# Redesigning a minibinder against protein-tyrosine-phosphatase, one variant at a time

The target is a protein-tyrosine-phosphatase from Actinomycetes.

Target sequence: MPLPVGEYLIREHARQAGLEVEVASSAITDYEIGNPIDTRAGRILTARGIDPSGHRASRFVAEDFDRYDLILAMDTPHYLHLKQLARTEDDKAKIRMMRSFDPAMAGKNLDELGIYDPWYGQMRDFEYTTELIDTAARALIAKLSATPQEN

Starting binder sequence, the first template: MLKIVPVDAGLRAPADAIKKALKKAKKAGKIDLDKIVEKFKKEGLTKMDALFKRRNIKRYLARYPGDEDAKIFKEFLDRMIKVLEEEEAANQ

Modelled complex:
């Protein structure tokens, strides 16, 4: 999936719900570091009223487990890589598949929870995968909003 | 404040180069997968990259089963993964 789509959709749903969260985006590899968002993904976000022009990716490193409370793997290879990079059981406990928050995916296995990268496909593949992320992001925020905030 | 980070592959650029190389070879009437595999292995394509791309292509082919170029791309990835797995076993 193009890097910032998850970031911006989670941030927007949190804003709409009045929930204070810090959201970033990170990459497993260096290939996209410093690159702007894919124009096809940017088009979808813009149509939703979201301005992605400031996006720049950073690489996920082991020290980032200390920075974040929830680490959302978009697809199975990212999940497995993060599990191997994790240093402790506490680090591992932070790692979730993005679609695990989608109630329609209850009981699905790890491979079924993945969101494929639409780059090979057409604009409708970008629309489809963005909807998968949006559904999961909305459900995540709803869950967080129903839970009393820890202070 | 709750701190959340989506994590993604960031692998688009190598996939585009592979797609272009395969299309060029097809247009020339001769697809030598071993030659293309060696090219991208030398350029640093990893097993993780290849496995991720194969997962993507399999899902794409489930939606577009008649896309012959995508089938060739998957064949490339299958061969690349086999070569990389063989090298890992030899270097243990």

Nothing here was measured in a laboratory: a structure prediction model supplied the structures, and its rating of each interface decided whether a mutation was called helpful, harmful or neutral.

## Lys3Val + Pro6Ile

The first variant changed two residues on the binder's first strand, Lys3Val and Pro6Ile. Predicted affinity hardly moved, and the template was kept. Lys3 had lain against the target's Glu22 and Tyr68, and Val3 did the same, with its backbone hydrogen bonds to Asp69 and Leu70 intact. Pro6 had touched the target's Gly6 and Met74; Ile6 also reached Glu7, Ile10 and Leu72. The extra greasy contact was probably offset in part by binder Ile4, which lost its own contact with Ile10.

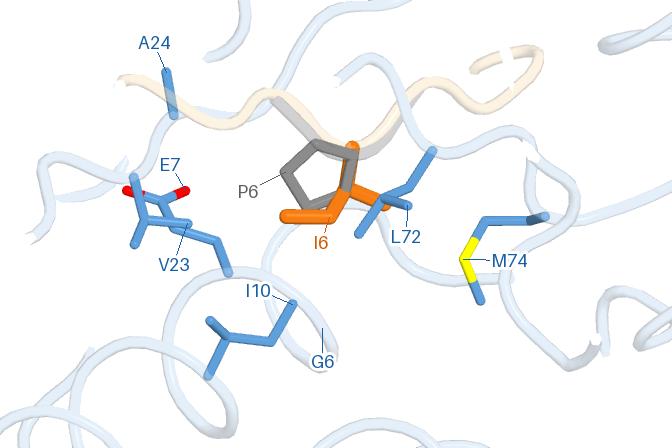
Close-up of Pro6Ile, with the old side chain gray, the new one orange and target residues including Gly6, Ile10, Leu72 and Met74 blue. The close-ups each come from a single predicted structure, whose polar contacts are dashed; the text counts only contacts that most of the models share.

## Leu45Ile + Met48Gln

Next came Leu45Ile, in a loop, and Met48Gln, on the third helix. Predicted affinity stayed level, so neither mutation was carried forward. Residue 45 had no lasting contact with the target before or after. Met48 had rested on the target's Ile28, and Gln48 gave that up without a replacement. The result suggests that this one hydrophobic contact at the edge of the helix counted for little.

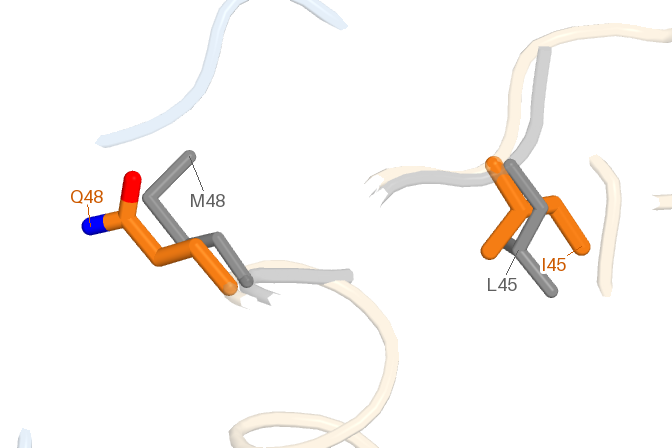
Close-up of Met48Gln and Leu45Ile, the old binder laid onto the new pose, with no target residue near enough to be drawn.

## Ala13Ser + Ile57Leu

Ala13Ser, on the first helix, was paired with Ile57Leu, on the third. The change in predicted affinity was negligible, and the template stood. Ala13 had only grazed the target's Glu32, and Ser13 lost even that. Ile57 had packed against Tyr120, while Leu57 touched both Tyr120 and Trp119. Leucine and isoleucine are similar in size and greasiness, which probably explains why the swap was so quiet.

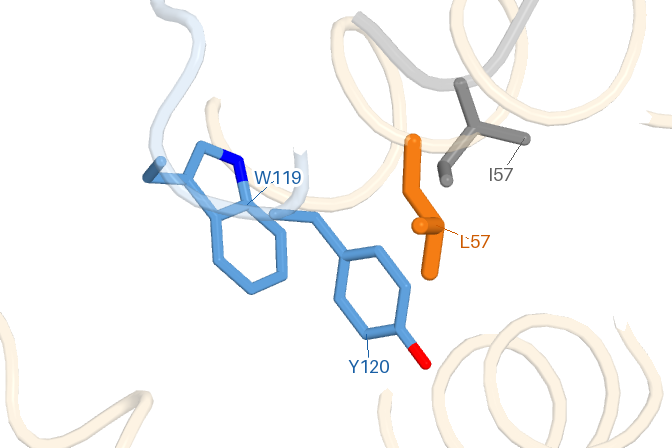
Close-up of Ile57Leu beside the target's Trp119 and Tyr120.

## Leu2Trp + Lys3Trp

This variant placed two tryptophans side by side at the start of the first strand, Leu2Trp and Lys3Trp. It was predicted to bind about as well as the template, which remained in place. Leu2 had packed on the target's Asp69 and Leu144; Trp2 kept both and added Gln149. Trp3 kept the contacts of Lys3 with Glu22 and Tyr68. Both residues also held their backbone hydrogen bonds, so this edge of the interface seems able to accept large aromatic side chains, though without evident profit.

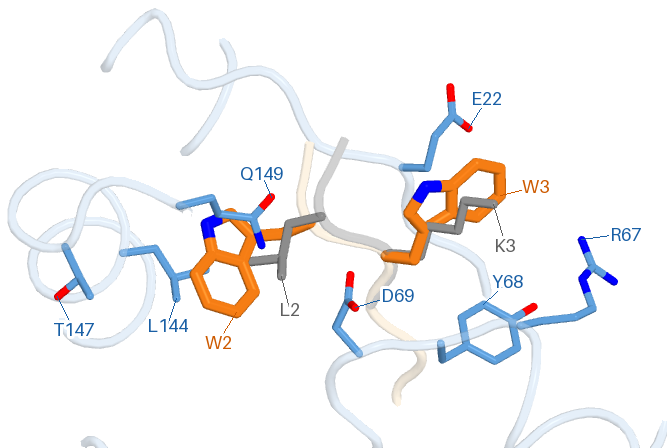
Close-up of Lys3Trp and Leu2Trp, with target residues including Glu22, Tyr68, Asp69, Leu144 and Gln149.

## Lys3Glu + Asp8Lys

Here the charge was reversed at both ends of the strand, with Lys3Glu and Asp8Lys. Predicted affinity fell, and the template was retained. In the template, Lys3 lay near the target's Glu22 and Asp69, while Asp8 sat against Met1 and Leu3 with backbone hydrogen bonds to Ser26 and Ile28. The model did not settle on a trustworthy bound arrangement for the variant, so its new contacts cannot be read. One plausible factor is that Glu3 put a negative charge beside two acidic target residues, but the pair was not separated.

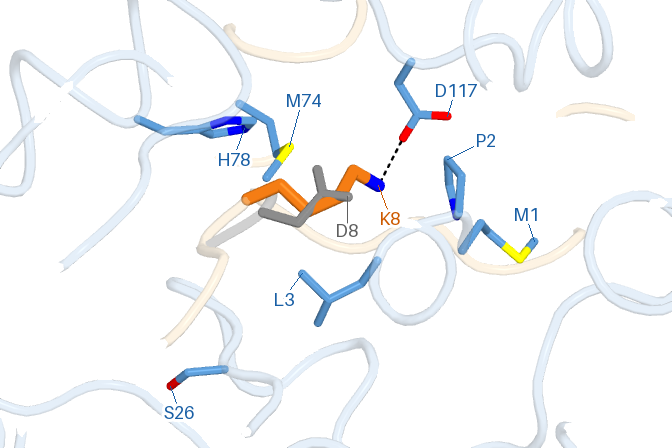
Close-up of Asp8Lys, with target residues including Met1, Leu3, Ser26, Met74 and Asp117.

## Asp8Asn + Ala13Leu

Asp8Asn, just after the first strand, was combined with Ala13Leu, on the first helix. Predicted affinity was essentially unchanged, and the template carried on as before. Asn8 kept the backbone hydrogen bonds to the target's Ser26 and Ile28, and its side chain bonded to the backbone of Met1. Leu13 packed on Trp119, which Ala13 had not reached. Meanwhile binder Arg12 lost its salt bridge with Asp38, a loss that may have cancelled the new contacts.

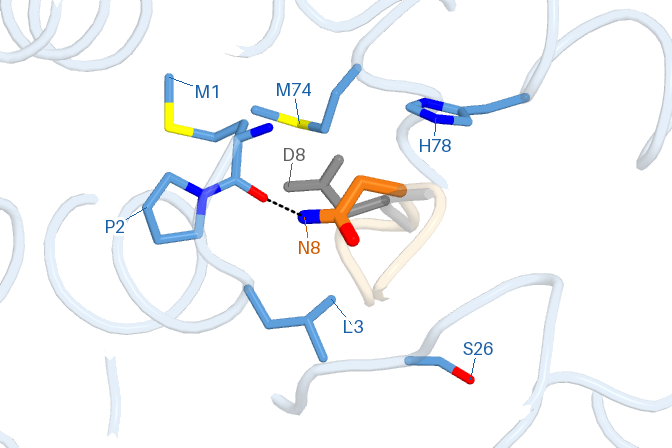
Close-up of Asp8Asn, with target residues including Met1, Leu3, Ser26 and Met74.

## Arg12Val + Phe52Val

Two larger side chains were cut back to valine, Arg12Val on the first helix and Phe52Val on the third. Predicted affinity stayed where it was, leaving the template unaltered. Arg12 had formed salt bridges with the target's Glu32 and Asp38; Val12 could form neither and only brushed Tyr31 and Glu32. Phe52 had covered Pro77, His78 and Asp117, whereas Val52 kept Pro77 alone. The contacts do not explain why so much could be lost at so little predicted cost.

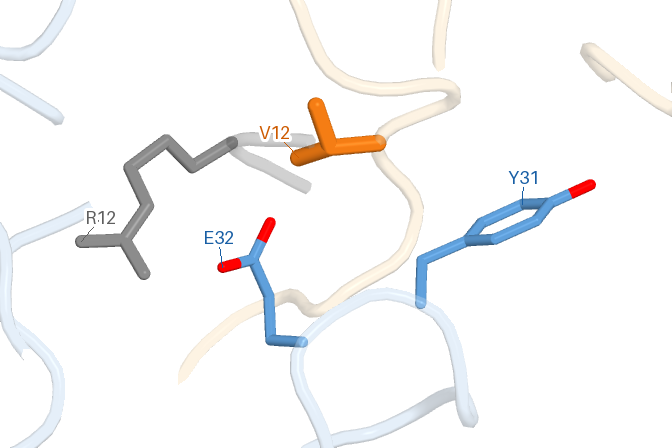
Close-up of Arg12Val, the old binder laid onto the new pose, beside the target's Tyr31 and Glu32.

## Lys53Leu + Tyr64Lys

Lys53Leu, on the third helix, was joined by Tyr64Lys, in the loop that follows it. Predicted affinity rose by a large margin, and both mutations entered the template. Lys53 had no lasting contact with the target, while Leu53 packed on Trp119. Tyr64 had hydrogen-bonded to Arg124 and Asp125; Lys64 instead formed a salt bridge with Asp125, despite sitting near the like charge of Arg124. A greasy contact and a charge pair may both have helped, but the two mutations were never tested apart.

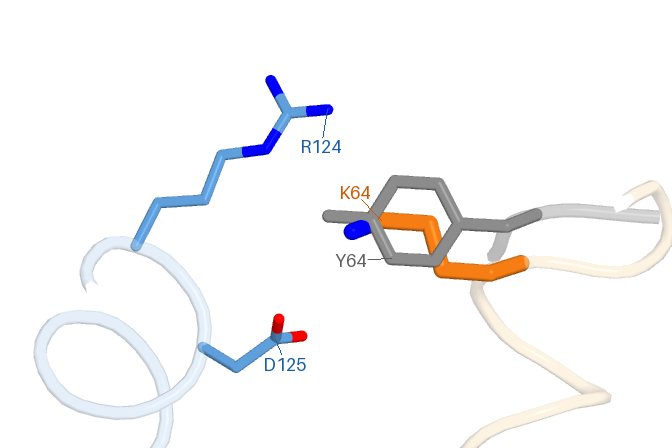
Close-up of Tyr64Lys beside the target's Arg124 and Asp125.

## Leu2Ile + Pro14Leu

On the new template, Leu2Ile at the start of the binder was tried with Pro14Leu on the first helix. Predicted affinity was flat, and neither mutation was kept. Ile2 held on to the target's Asp69 and Leu144, added Val21, and preserved the backbone hydrogen bonds with Glu22. Leu14 packed on Tyr31 just as Pro14 had. Each swap replaced one hydrophobic residue with another, which fits the lack of change.

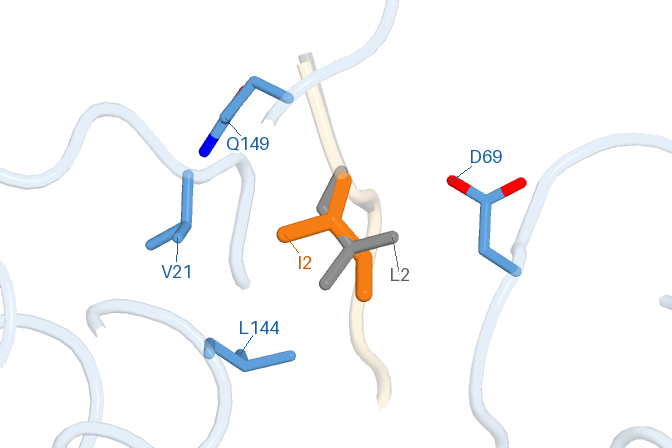
Close-up of Leu2Ile, with the target's Val21, Asp69, Leu144 and Gln149.

## Asn56Ser + Ala70Glu

Asn56Ser, on the third helix, was made together with Ala70Glu, on the fourth. Predicted affinity dropped, so the template did not change. The Asn56 side chain had hydrogen-bonded to the backbone of the target's Asp117 and packed on Asp117 and Trp119; Ser56 touched only Tyr120. Ala70 had packed on Tyr120 and bonded to it through its own backbone, and Glu70 lost both interactions. The shorter serine probably could not replace what asparagine had offered, though Glu70 may share the blame.

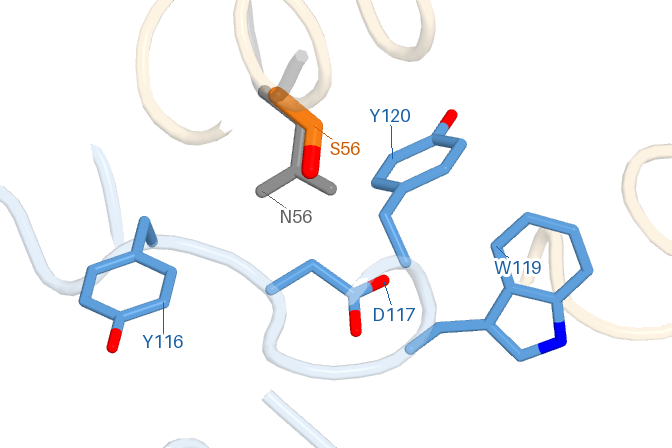
Close-up of Asn56Ser, with the target's Tyr116, Asp117, Trp119 and Tyr120.

## Asp16Lys + Leu45Ile

Asp16Lys reversed a charge on the first helix, and Leu45Ile returned in the loop. This variant was predicted to bind better, a plain gain, and both mutations joined the template. Asp16 had no lasting contact with the target, whereas Lys16 formed a salt bridge with Asp38, even with Arg40 close by. Residue 45 only skimmed Tyr31 in either form. The new charge pair is the likelier source of the gain, since Leu45Ile had been part of a neutral pair earlier, but this variant does not isolate it.

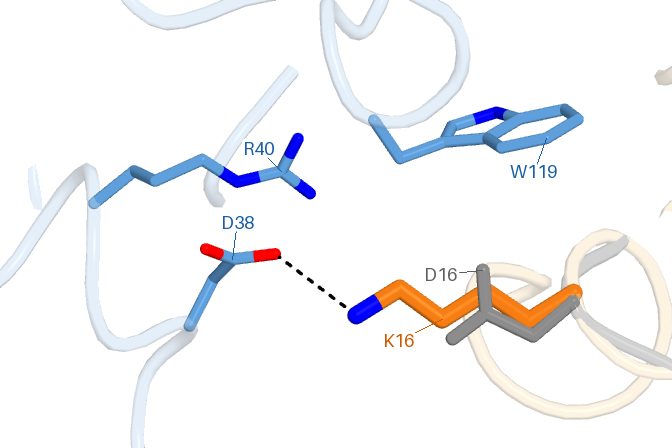
Close-up of Asp16Lys, with the target's Asp38, Arg40 and Trp119.

## Met1Gly + Met48Gln

Met1Gly trimmed the binder's first residue, and Met48Gln was tried again on the third helix. Predicted affinity did not shift noticeably, and the updated template was left alone. Met1 had packed on the target's Glu20, Val21 and Glu22, while Gly1 merely brushed Glu20 and Asp69. Gln48 lost Ile28 but this time hydrogen-bonded to His81. That polar contact may have made up for some of the lost packing.

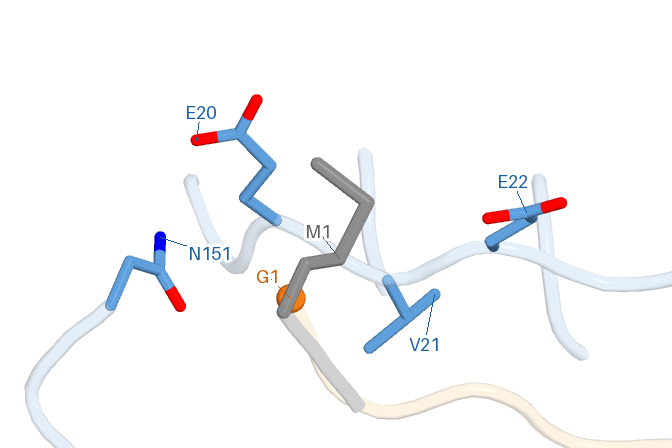
Close-up of Met1Gly, with target residues including Glu20, Val21 and Glu22.

## Val7Tyr + Asp67His

Val7Tyr, on the first strand, was paired with Asp67His, in a loop near the fourth helix. Predicted affinity declined, and the template was preserved. Val7 had packed on the target's Ser26, Ile28, Phe60 and Leu82. Tyr7 lost Ser26 but added Ile71 and His78, plus a hydrogen bond to His81, and His67 packed on Tyr120. By contacts alone the variant looked richer, so they do not explain the decline; the bulk of tyrosine may have carried a cost that they do not show.

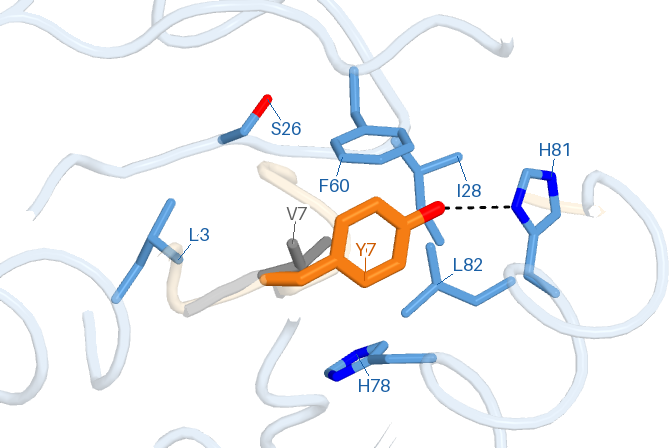
Close-up of Val7Tyr, with target residues including Ser26, Ile28, Phe60, His78, His81 and Leu82.

## Pro6Ser + Met48Val

Pro6Ser, on the first strand, came with Met48Val, on the third helix. The variant was predicted to bind less well than the template, which was kept. Pro6 had packed on the target's Gly6; Ser6 lost that contact, although its backbone bonded to both Ala24 and Ser26. Val48 no longer reached Ile28, but Gln48 had lost the same contact without harm. The small, polar serine is therefore the more likely culprit, though this was not tested alone.

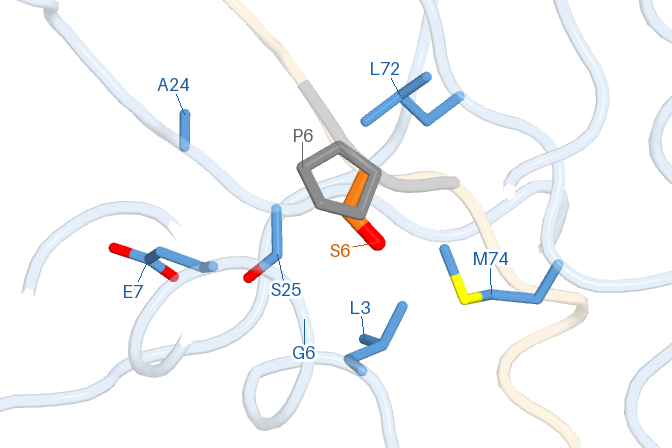
Close-up of Pro6Ser, with target residues including Leu3, Gly6, Ala24, Leu72 and Met74.

## Leu2Met + Lys3Asn

Leu2Met and Lys3Asn again altered neighboring residues at the start of the first strand. Predicted affinity was no better and no worse to any useful degree, and the template persisted. Met2 kept every contact of Leu2, including the target's Asp69 and Leu144. Asn3 gave up Glu22 but stayed on Tyr68 and held its backbone hydrogen bonds. Methionine is flexible and hydrophobic like leucine, so a quiet result at position 2 was unsurprising.

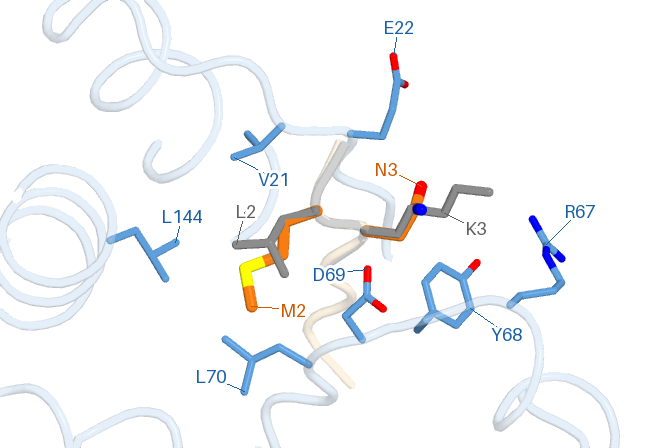
Close-up of Lys3Asn and Leu2Met, with target residues including Glu22, Tyr68, Asp69 and Leu144.

## Leu2Arg + Ala15Lys

Two positive charges were introduced, Leu2Arg at the start of the binder and Ala15Lys on the first helix. Predicted affinity went down, and neither mutation was adopted. Arg2 kept its backbone hydrogen bonds with the target's Glu22 but lost the packing on Asp69 and Leu144. Lys15 stayed against Trp119 and gained a salt bridge with Asp117. That gain did not rescue the variant, perhaps because a charged side chain suits the greasy contact with Leu144 poorly.

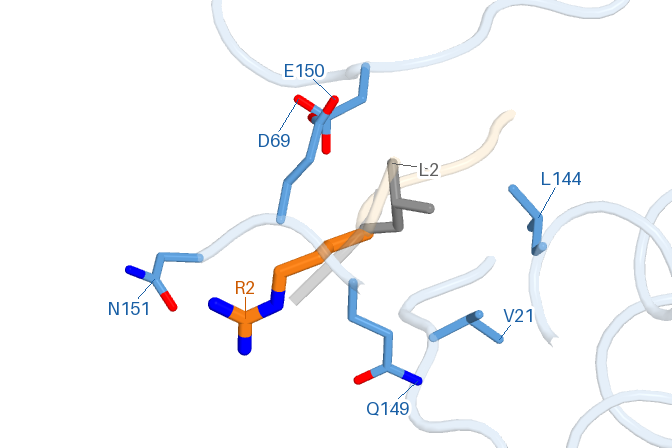
Close-up of Leu2Arg, with target residues including Val21, Asp69, Leu144 and Gln149.

## Ile4Trp + Asp8Phe

Ile4Trp and Asp8Phe put large aromatic residues in and just after the first strand. Predicted affinity fell sharply, and the template held. Ile4 had packed on the target's Ile10, Val21, Leu70 and Leu72; Trp4 lost Leu72 and spread onto Leu140, Ile141 and Leu144. Phe8 gave up Met74 for Ser26, Ala27 and Ala57. The backbone hydrogen bonds survived at both positions, so the added bulk may have been the problem, but the pair cannot say at which one.

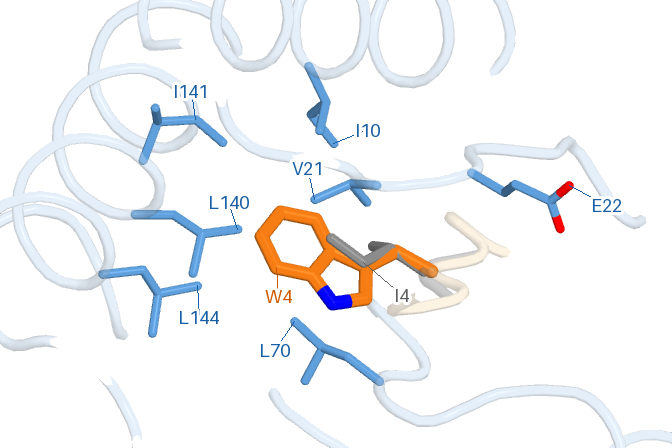
Close-up of Ile4Trp, with target residues including Ile10, Val21, Leu70, Leu140, Ile141 and Leu144.

## Leu11Phe + Arg12Asn

The last variant joined Leu11Phe, in the loop before the first helix, to Arg12Asn, at the helix's start. Predicted affinity dropped steeply, and the template was not replaced. Phe11 packed on the target's Thr29 and Tyr31, as Leu11 had. Arg12 had made salt bridges with Glu32 and Asp38 and lain against Trp119; Asn12 kept only a side-chain hydrogen bond to Asp38 and its backbone bond to Glu32. Lost charge pairing is a tempting reason, but Arg12Val had lost it harmlessly in the earlier template, so the cause remains open.

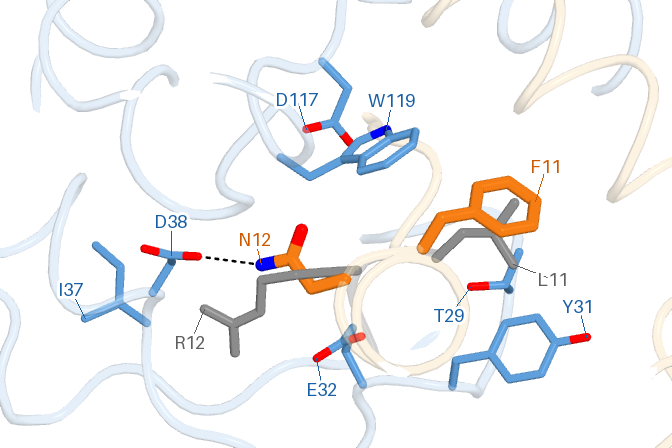
Close-up of Arg12Asn and Leu11Phe, with target residues including Thr29, Tyr31, Glu32, Asp38 and Trp119.

## The final design

The best design overall was the template carrying Lys53Leu, Tyr64Lys, Asp16Lys and Leu45Ile. Its predicted affinity was far above that of the starting binder.

Final binder sequence: MLKIVPVDAGLRAPAKAIKKALKKAKKAGKIDLDKIVEKFKKEGITKMDALFLRRNIKRYLARKPGDEDAKIFKEFLDRMIKVLEEEEAANQ

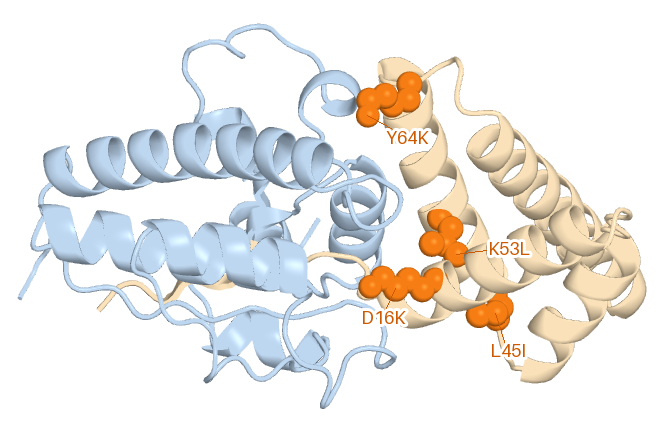
The whole final complex, with the target pale blue, the binder pale orange and the side chains that differ from the start shown as orange spheres.

## What this target wants from a binder

The predictions favor a first strand that pairs its backbone with two stretches of the target, Glu22 to Ile28 and Asp69 to Met74. At position 2 they favor a hydrophobic side chain: leucine, isoleucine, methionine and tryptophan all served, while arginine appeared in a losing pair. Position 3 was tolerant, accepting lysine, valine, tryptophan and asparagine; glutamate, near acidic Glu22 and Asp69, is best avoided, though it was tested only alongside Asp8Lys.

Isoleucine at position 4 and valine at position 7 are the safer choices, since larger aromatics there came with losses. Position 6 accepted proline or isoleucine, but serine fared badly in its pair. Position 8 accepted aspartate or asparagine, whereas lysine and phenylalanine each featured in a losing variant.

On the helices and the loop between them, the predictions favor positive charge facing the target's acidic residues: Lys16 toward Asp38 and Lys64 toward Asp125. Arg55 and Arg59 made similar pairings with Asp111 and Asp75, but were never mutated. Around Trp119 and Tyr120, hydrophobic residues such as Ile57 and Phe73 fit well. Leu53 arrived with the largest gain, yet its contact with Trp119 was absent from the final model, so its role is uncertain.

Asn56 and Ala70 are worth keeping, because changing them together was costly. Position 48 can be polar, as glutamine was neutral twice. Position 12 remains unsettled, and Arg12 is the cautious choice. Throughout, the predictions warn that added contacts alone do not guarantee a gain, and that mutations tested in pairs deserve separate tests before either is credited.